Designing a nanobody against a Streptomyces LGFP repeat-containing protein

The target's sequence: MFQHGIVIWHPDAAFAVYGDILDKFWATDAERRWGFPTMDEADAGPAPNGTRGRYQFFEQGLFMWSPQTGTHVVHGAIYQAFNAGGHEGVFGYPVGDEADEPGGKVQKFQNASIHWNPDRGTWTTTN

The starting nanobody, numbered sequentially rather than by an antibody scheme: QVQLVESGGGLAKPGGSLRLSCVATGTISAVDSMGWYRQAPGKDRELVAEIIYYGPTTYADSVKGRFTISRDDAKNAVYLQMSDLKSEDTAVYYCNIKLYYGTPTNVRIYDYWGQGTRVTVSS

Every structure and binding change described here comes from a computational prediction, not from an experiment.

The first trial makes the swap S29Y in the binder's CDR1, where Ser29 has no steady contact with the target. What does an aromatic ring do here?

Prediction: The variant scores below the starting design, which remains the template, the best design so far. No reliable binding pose emerges, so the contacts cannot explain the drop.

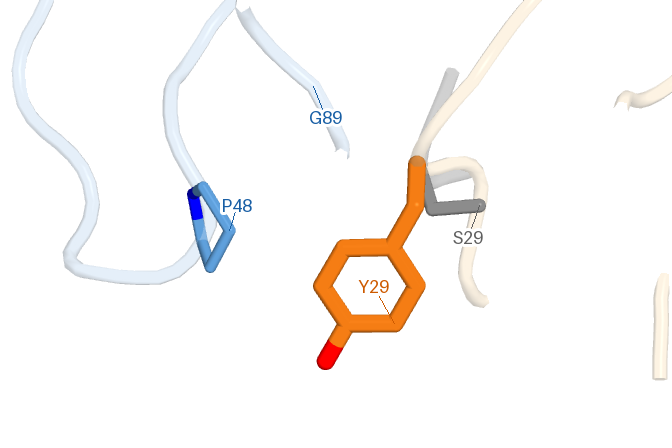
S29Y overlaid on the template's pose near target Pro48 and Gly89, with the old side chain gray, the new one orange and the target's residues blue. Dashes in these pictures mark polar contacts in a single prediction; a bond that most other predictions lack is treated as absent in the text.

The next trial combines S29Q, Y53L, Y100V and P104L. Ser29 is free, Tyr53 in CDR2 hydrogen-bonds to the target's Gly45 backbone, and in CDR3 Tyr100 rests on target Gly85, Gly86, His87 and Val90, and Pro104 on Val90, Phe91 and Ala112. How does this set fare?

Prediction: It scores below the template, with no dependable pose. Three contacting residues change together, so none can be singled out.

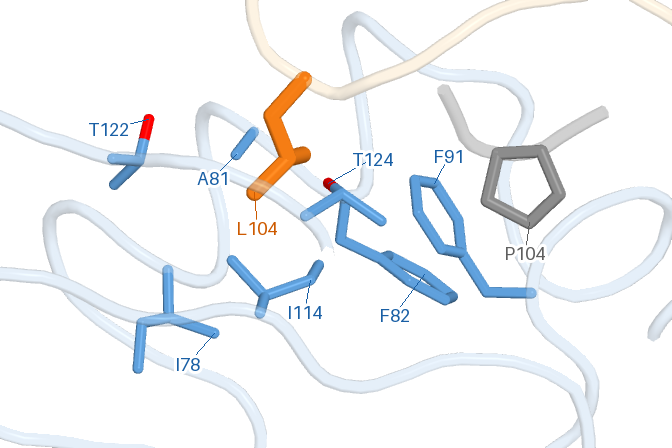
P104L overlaid on the template's pose near target Phe82, Phe91 and Thr124.

What if Y53H comes alone, putting a smaller ring in place of the tyrosine that bonds to the target's Gly45 backbone?

Prediction: This swap scores far above the template and is carried forward. His53 hydrogen-bonds to target His87 and Glu88 and lies against His87. The binder's Val31 and Tyr54 gain backbone hydrogen bonds with target His87 and Asn83 respectively, and Tyr54 also reaches Leu62. Histidine can both donate and accept hydrogen bonds, and its compactness probably lets the neighbouring residues settle closer.

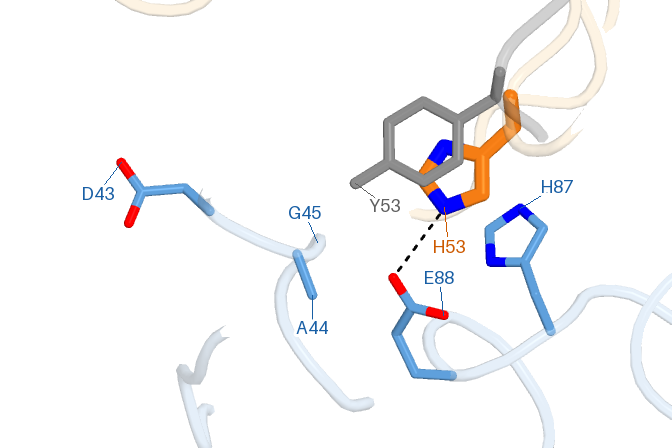
Y53H with target Gly45, His87 and Glu88.

Now take V31T with Y54M. Val31 has its backbone bond to target His87, while Tyr54 touches target Tyr55, Phe57, Leu62, Asn83, His87 and Glu88, hydrogen-bonding with Asn83 and Glu88. What happens with threonine and methionine?

Prediction: The pair scores far below the template and cannot be placed with confidence. Methionine has neither ring nor hydroxyl, a plausible cost, although V31T may contribute.

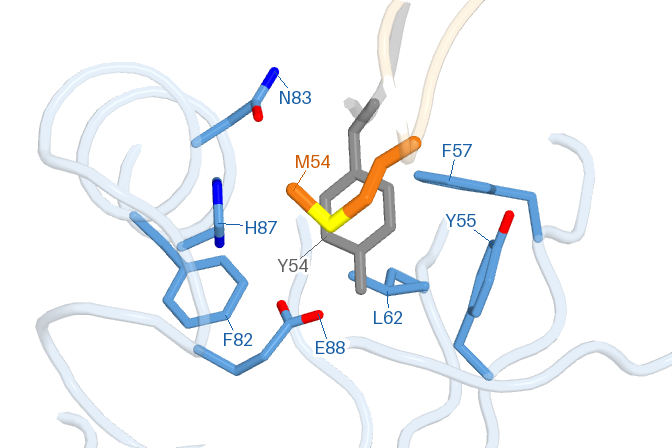
Y54M overlaid on the template's pose near target Tyr55, Phe57 and Glu88.

Consider V31L, Y100L, T103W and T105Y. Val31 bonds to target His87; Tyr100 now bonds to the target's Ala84 backbone and covers Ala84 to Gly86 and Val90; Thr103 grazes Val90; and Thr105 meets Thr124 and Thr125. Where does this more hydrophobic set land?

Prediction: Far below the template is where it scores, without a convincing pose. Losing Tyr100's ring or crowding CDR3 with new ones could each be responsible.

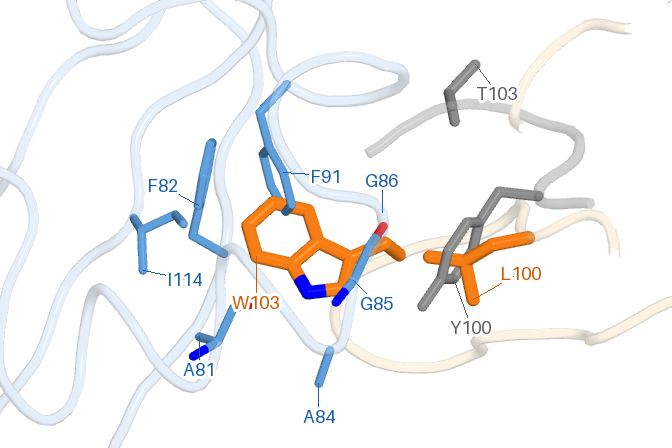
Y100L and T103W overlaid on the template's pose near target Ala84, Gly85, Gly86 and Phe91.

Another trial brings S29L, Y54I, Y100F and T105G. Ser29 is free, Tyr54 and Tyr100 hydrogen-bond to target Glu88 and Ala84 respectively, and Thr105 touches target Thr124 and Thr125. What follows?

Prediction: The design scores far below the template, its pose uncertain. Both tyrosine hydroxyls disappear, but four simultaneous swaps leave their importance unproven.

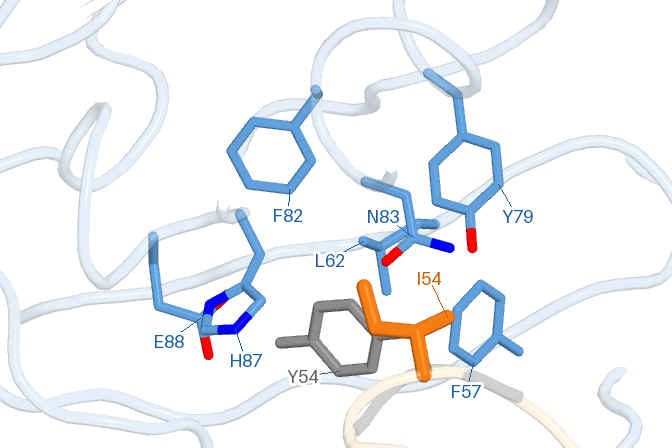
Y54I overlaid on the template's pose near target Phe57, Leu62 and Glu88.

The binder's Thr103 only brushes target Val90. What does T103V do, trading a hydroxyl for a methyl?

Prediction: It scores about level with the template and is not kept. Val103 brushes Val90 just as lightly, suggesting that the hydroxyl matters little.

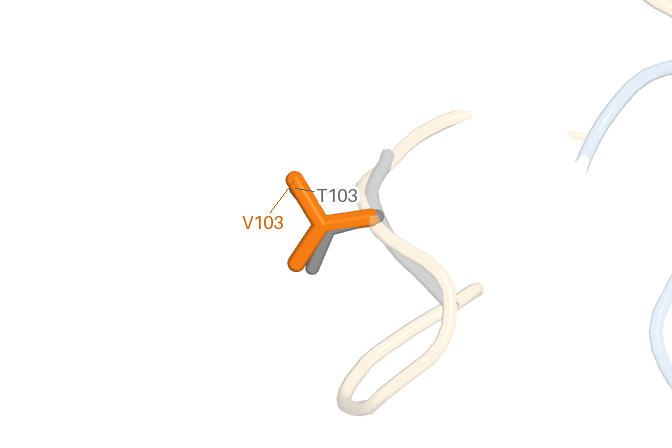
T103V, with no target residue close enough to draw.

V31T returns, now with Y54V. Val31 bonds through its backbone to target His87, and Tyr54 spans target Tyr55, Phe57, Leu62 and Glu88. How do two small branched residues compare?

Prediction: They score far below the template, and no pose is trustworthy. Valine probably cannot span what tyrosine does, but V31T again prevents a clean attribution.

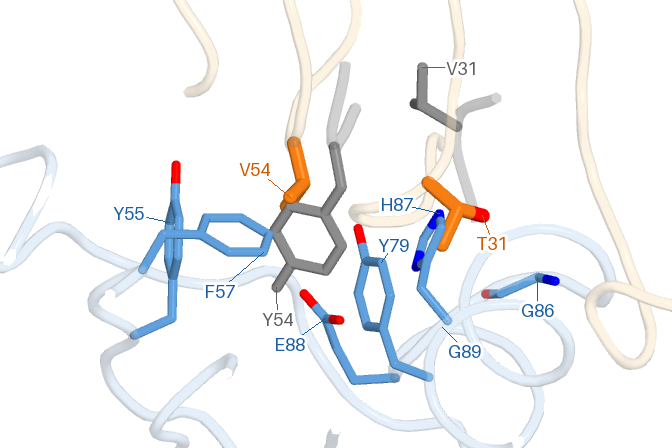
Y54V and V31T overlaid on the template's pose near target Tyr55, Phe57, His87 and Glu88.

Suppose we make S29R, H53E, Y54S and Y100R. Ser29 is free, His53 and Tyr54 both engage target His87 and Glu88, and Tyr100 covers target Ala84 to Gly86. What do charged and polar side chains bring?

Prediction: This version scores far below the template and finds no clear pose. Glu53 might repel the target's Glu88, though the removal of both tyrosines could matter as much.

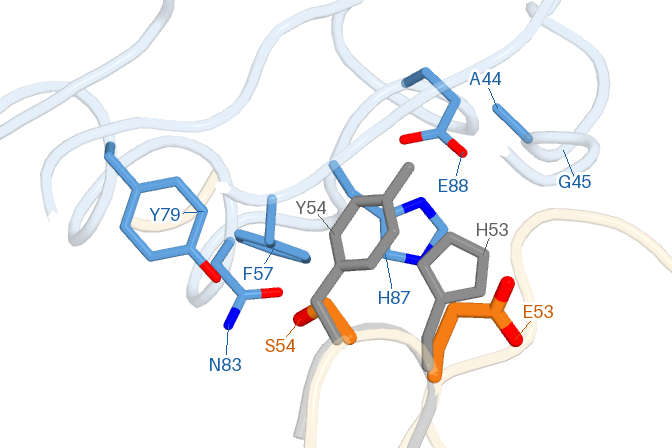
Y54S and H53E overlaid on the template's pose near target Phe57, His87 and Glu88.

Next come A30M, H53L, Y54H and Y100N. Ala30 sits against target Gly89, His53 and Tyr54 bond to target Glu88, and Tyr100 to the Ala84 backbone. What happens when histidine moves along by one position?

Prediction: With its placement unresolved, the variant scores far below the template. Leucine cannot supply His53's side-chain hydrogen bonds, which is one possible cause among several.

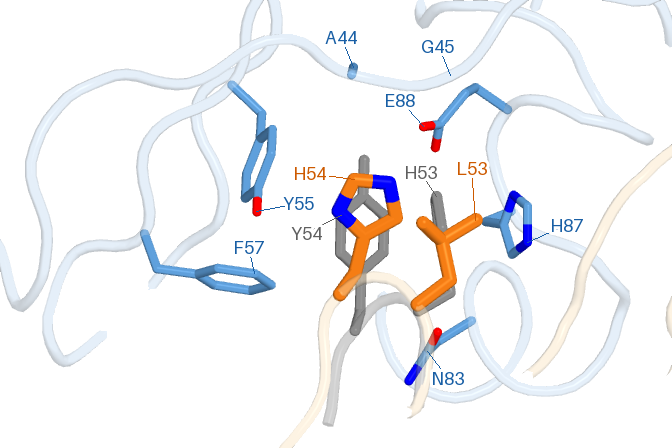
Y54H and H53L overlaid on the template's pose near target Tyr55, Phe57, His87 and Glu88.

The binder's Pro104 nestles among target Val90, Phe91, Asn111 and Ala112. How does the much larger ring of P104W fare?

Prediction: The swap scores far below the template. Trp104 keeps Phe91 and Ala112, reaches target Thr124 to Thr126 and bonds to the Asn111 backbone, but leaves Val90. Meanwhile the binder's Thr105 loses Thr124 and Thr125, and Tyr100 no longer rests on Ala84. Tryptophan seems to displace its neighbour, and proline's rigidity may also be missed, so new contacts need not mean a better fit.

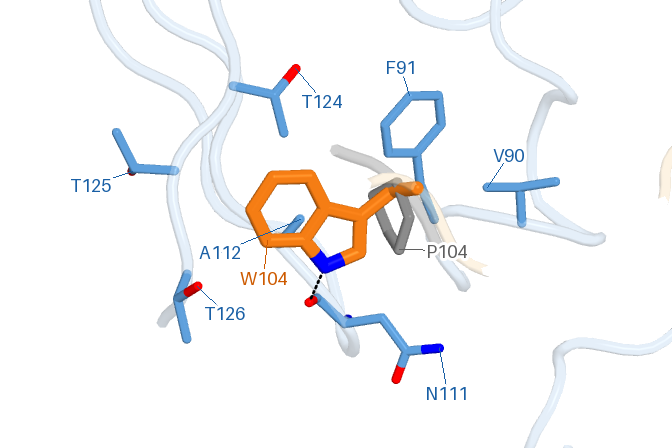
P104W with target Val90, Phe91, Asn111, Ala112 and Thr124 to Thr126.

Neither Ile52 in CDR2 nor Arg108 in CDR3 touches the target steadily. What do I52G and R108K do together?

Prediction: The pair scores above the template and replaces it. Neither new residue makes steady contact, but His53 now lies against target Glu88, while Tyr54 gives up its backbone bond with Asn83. Glycine may let CDR2 adjust, although the contacts do not clearly explain the gain or separate the swaps.

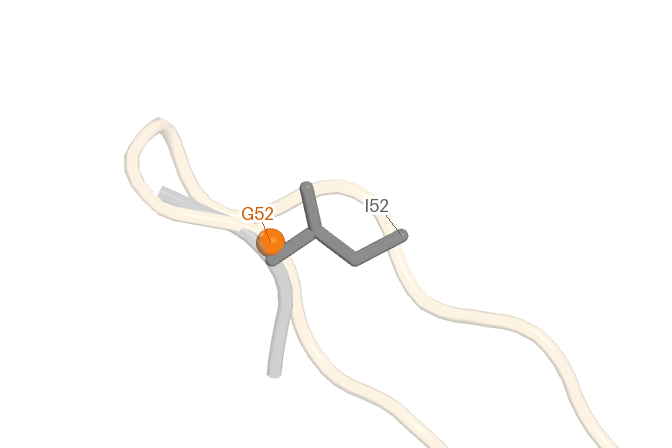
I52G, with no target residue close enough to draw.

Now try D32K, Y101R, T105V and Y110V. Of these binder positions only Thr105 has steady partners, target Thr124 and Thr125. What is the result?

Prediction: Scoring above the template, this design becomes the new one. Val105 extends to target Thr126, and Tyr100 gains contact with His87, though His53 loses its hydrogen bond to that residue. Valine may suit the threonines' methyl groups. The other three new residues make no steady contact, yet they add positive charge or remove bulk and may share the credit.

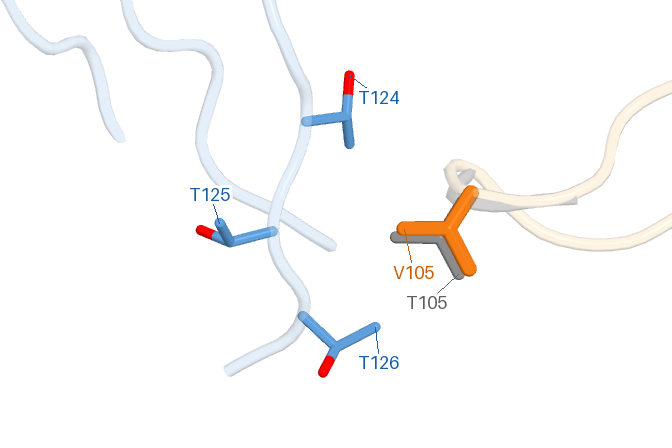
T105V with target Thr124, Thr125 and Thr126.

Thr57 in the binder's CDR2 has no steady partner on the target. What does the positive charge of T57K change?

Prediction: The variant scores roughly even with the template, which stays. Lys57 finds no partner either, so its charge probably just meets water.

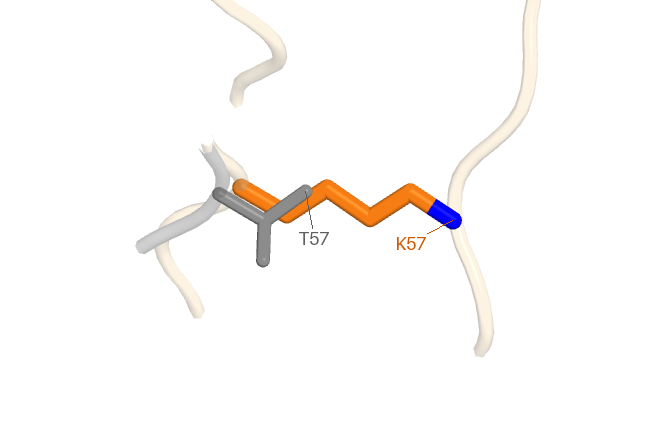
T57K, with no target residue close enough to draw.

Take H53Y, Y54T, Y100N and V105S. His53 and Tyr54 bond to target Glu88, Tyr100 to the backbone of target Asn83 and Ala84, and Val105 lies along target Thr124 to Thr126. How does this set of hydrogen-bonding side chains do?

Prediction: It scores far below the template, lacking a credible pose. Reversing the earlier Y53H gain probably hurts, and the smaller residues elsewhere offer less surface for packing.

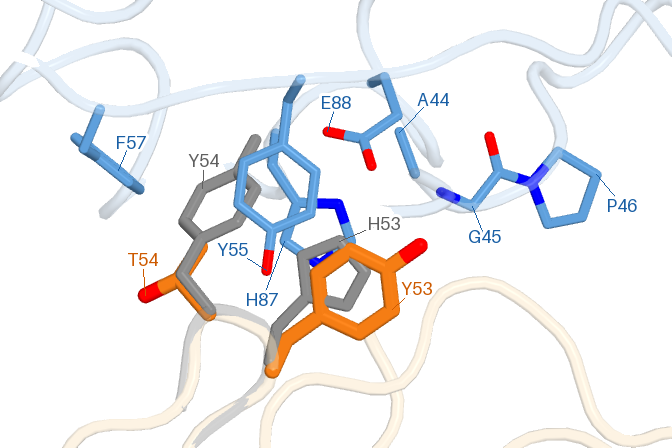
Y54T and H53Y overlaid on the template's pose near target Gly45, Tyr55, Phe57 and Glu88.

What about Y100G with T103K? Tyr100 covers target Ala84 to His87 and Val90 and bonds to the Asn83 and Ala84 backbone, whereas Thr103 just skims Val90.

Prediction: Together they score far below the template. Gly100 merely grazes Val90, and Lys103 has no steady contact. His53 regains its bond to target His87 and the binder's Val107 reaches Val90, without making up the difference. The missing tyrosine is the likelier cause, since glycine-rich target surface offers exposed backbone for a flat ring to cover.

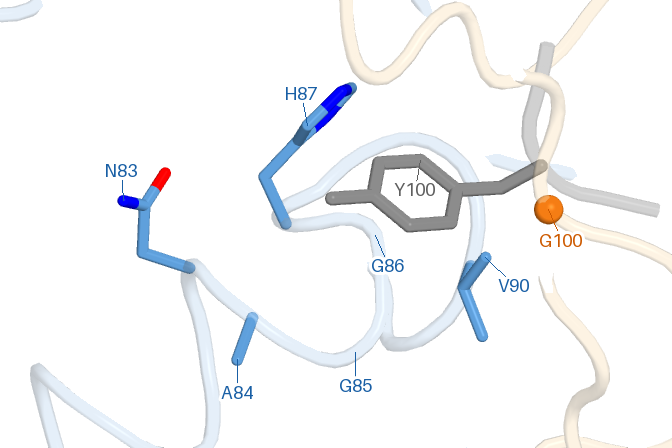
Y100G with target Asn83 to His87 and Val90.

Consider Y54K, Y100W, P104L and V107I. Tyr54 contacts target Tyr55, Phe57 and Glu88, Tyr100 covers Ala84 to His87, Pro104 meets Val90 and Phe91, and Val107 touches Gly85. How do a lysine and three larger hydrophobic residues fare?

Prediction: The combination scores far below the template, and its pose is unsettled. Lysine could in principle pair with Glu88, but it lacks a ring, and the other swaps may crowd CDR3.

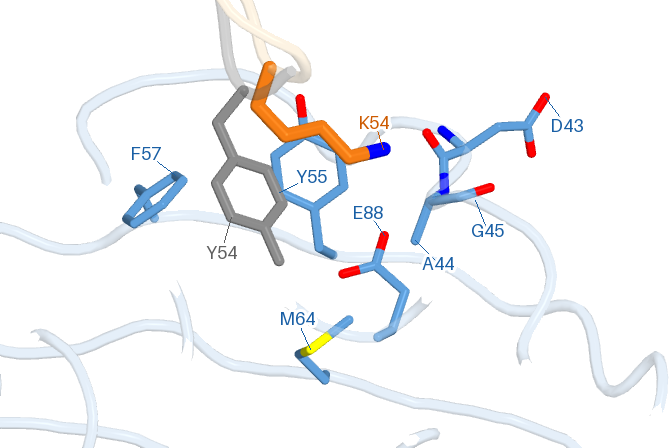
Y54K overlaid on the template's pose near target Tyr55, Phe57 and Glu88.

The best design overall carries Y53H, I52G, R108K, D32K, Y101R, T105V and Y110V. It scores far above the start, with a confidently predicted interface.

Its sequence: QVQLVESGGGLAKPGGSLRLSCVATGTISAVKSMGWYRQAPGKDRELVAEIGHYGPTTYADSVKGRFTISRDDAKNAVYLQMSDLKSEDTAVYYCNIKLYRGTPVNVKIVDYWGQGTRVTVSS

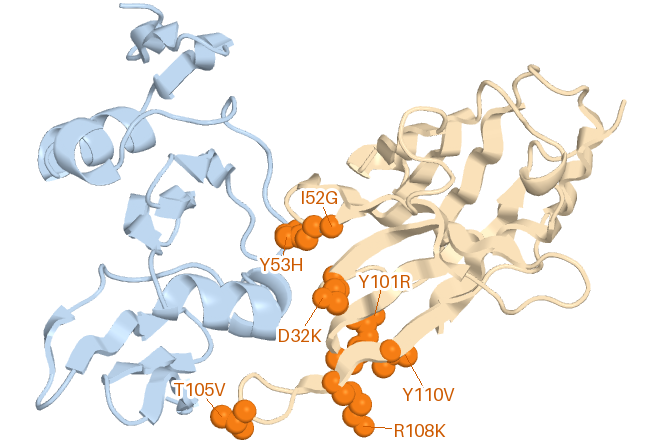
The final complex, target pale blue and binder pale orange, with side chains that differ from the start as orange spheres.

What does this target want from a binder? The predictions favor histidine at binder position 53, beside target His87 and Glu88, the clearest gain from a single swap. They favor keeping Tyr54 against target Tyr55, Phe57, Leu62 and Glu88, and Tyr100 across Asn83 to His87, although neither tyrosine is ever changed alone. Compact Pro104 suits the target's Val90 and Phe91, and a small branched residue at 105 suits Thr124 to Thr126. Binder Ala30, the Val31 backbone and Val107 complete the interface at target Gly89, His87 and Gly85.

The predictions argue against tyrosine at 29 or 53, tryptophan at 104, and sets of swaps that remove Tyr54 or Tyr100. They leave more freedom at binder positions with little or no target contact, though each such swap still needs checking.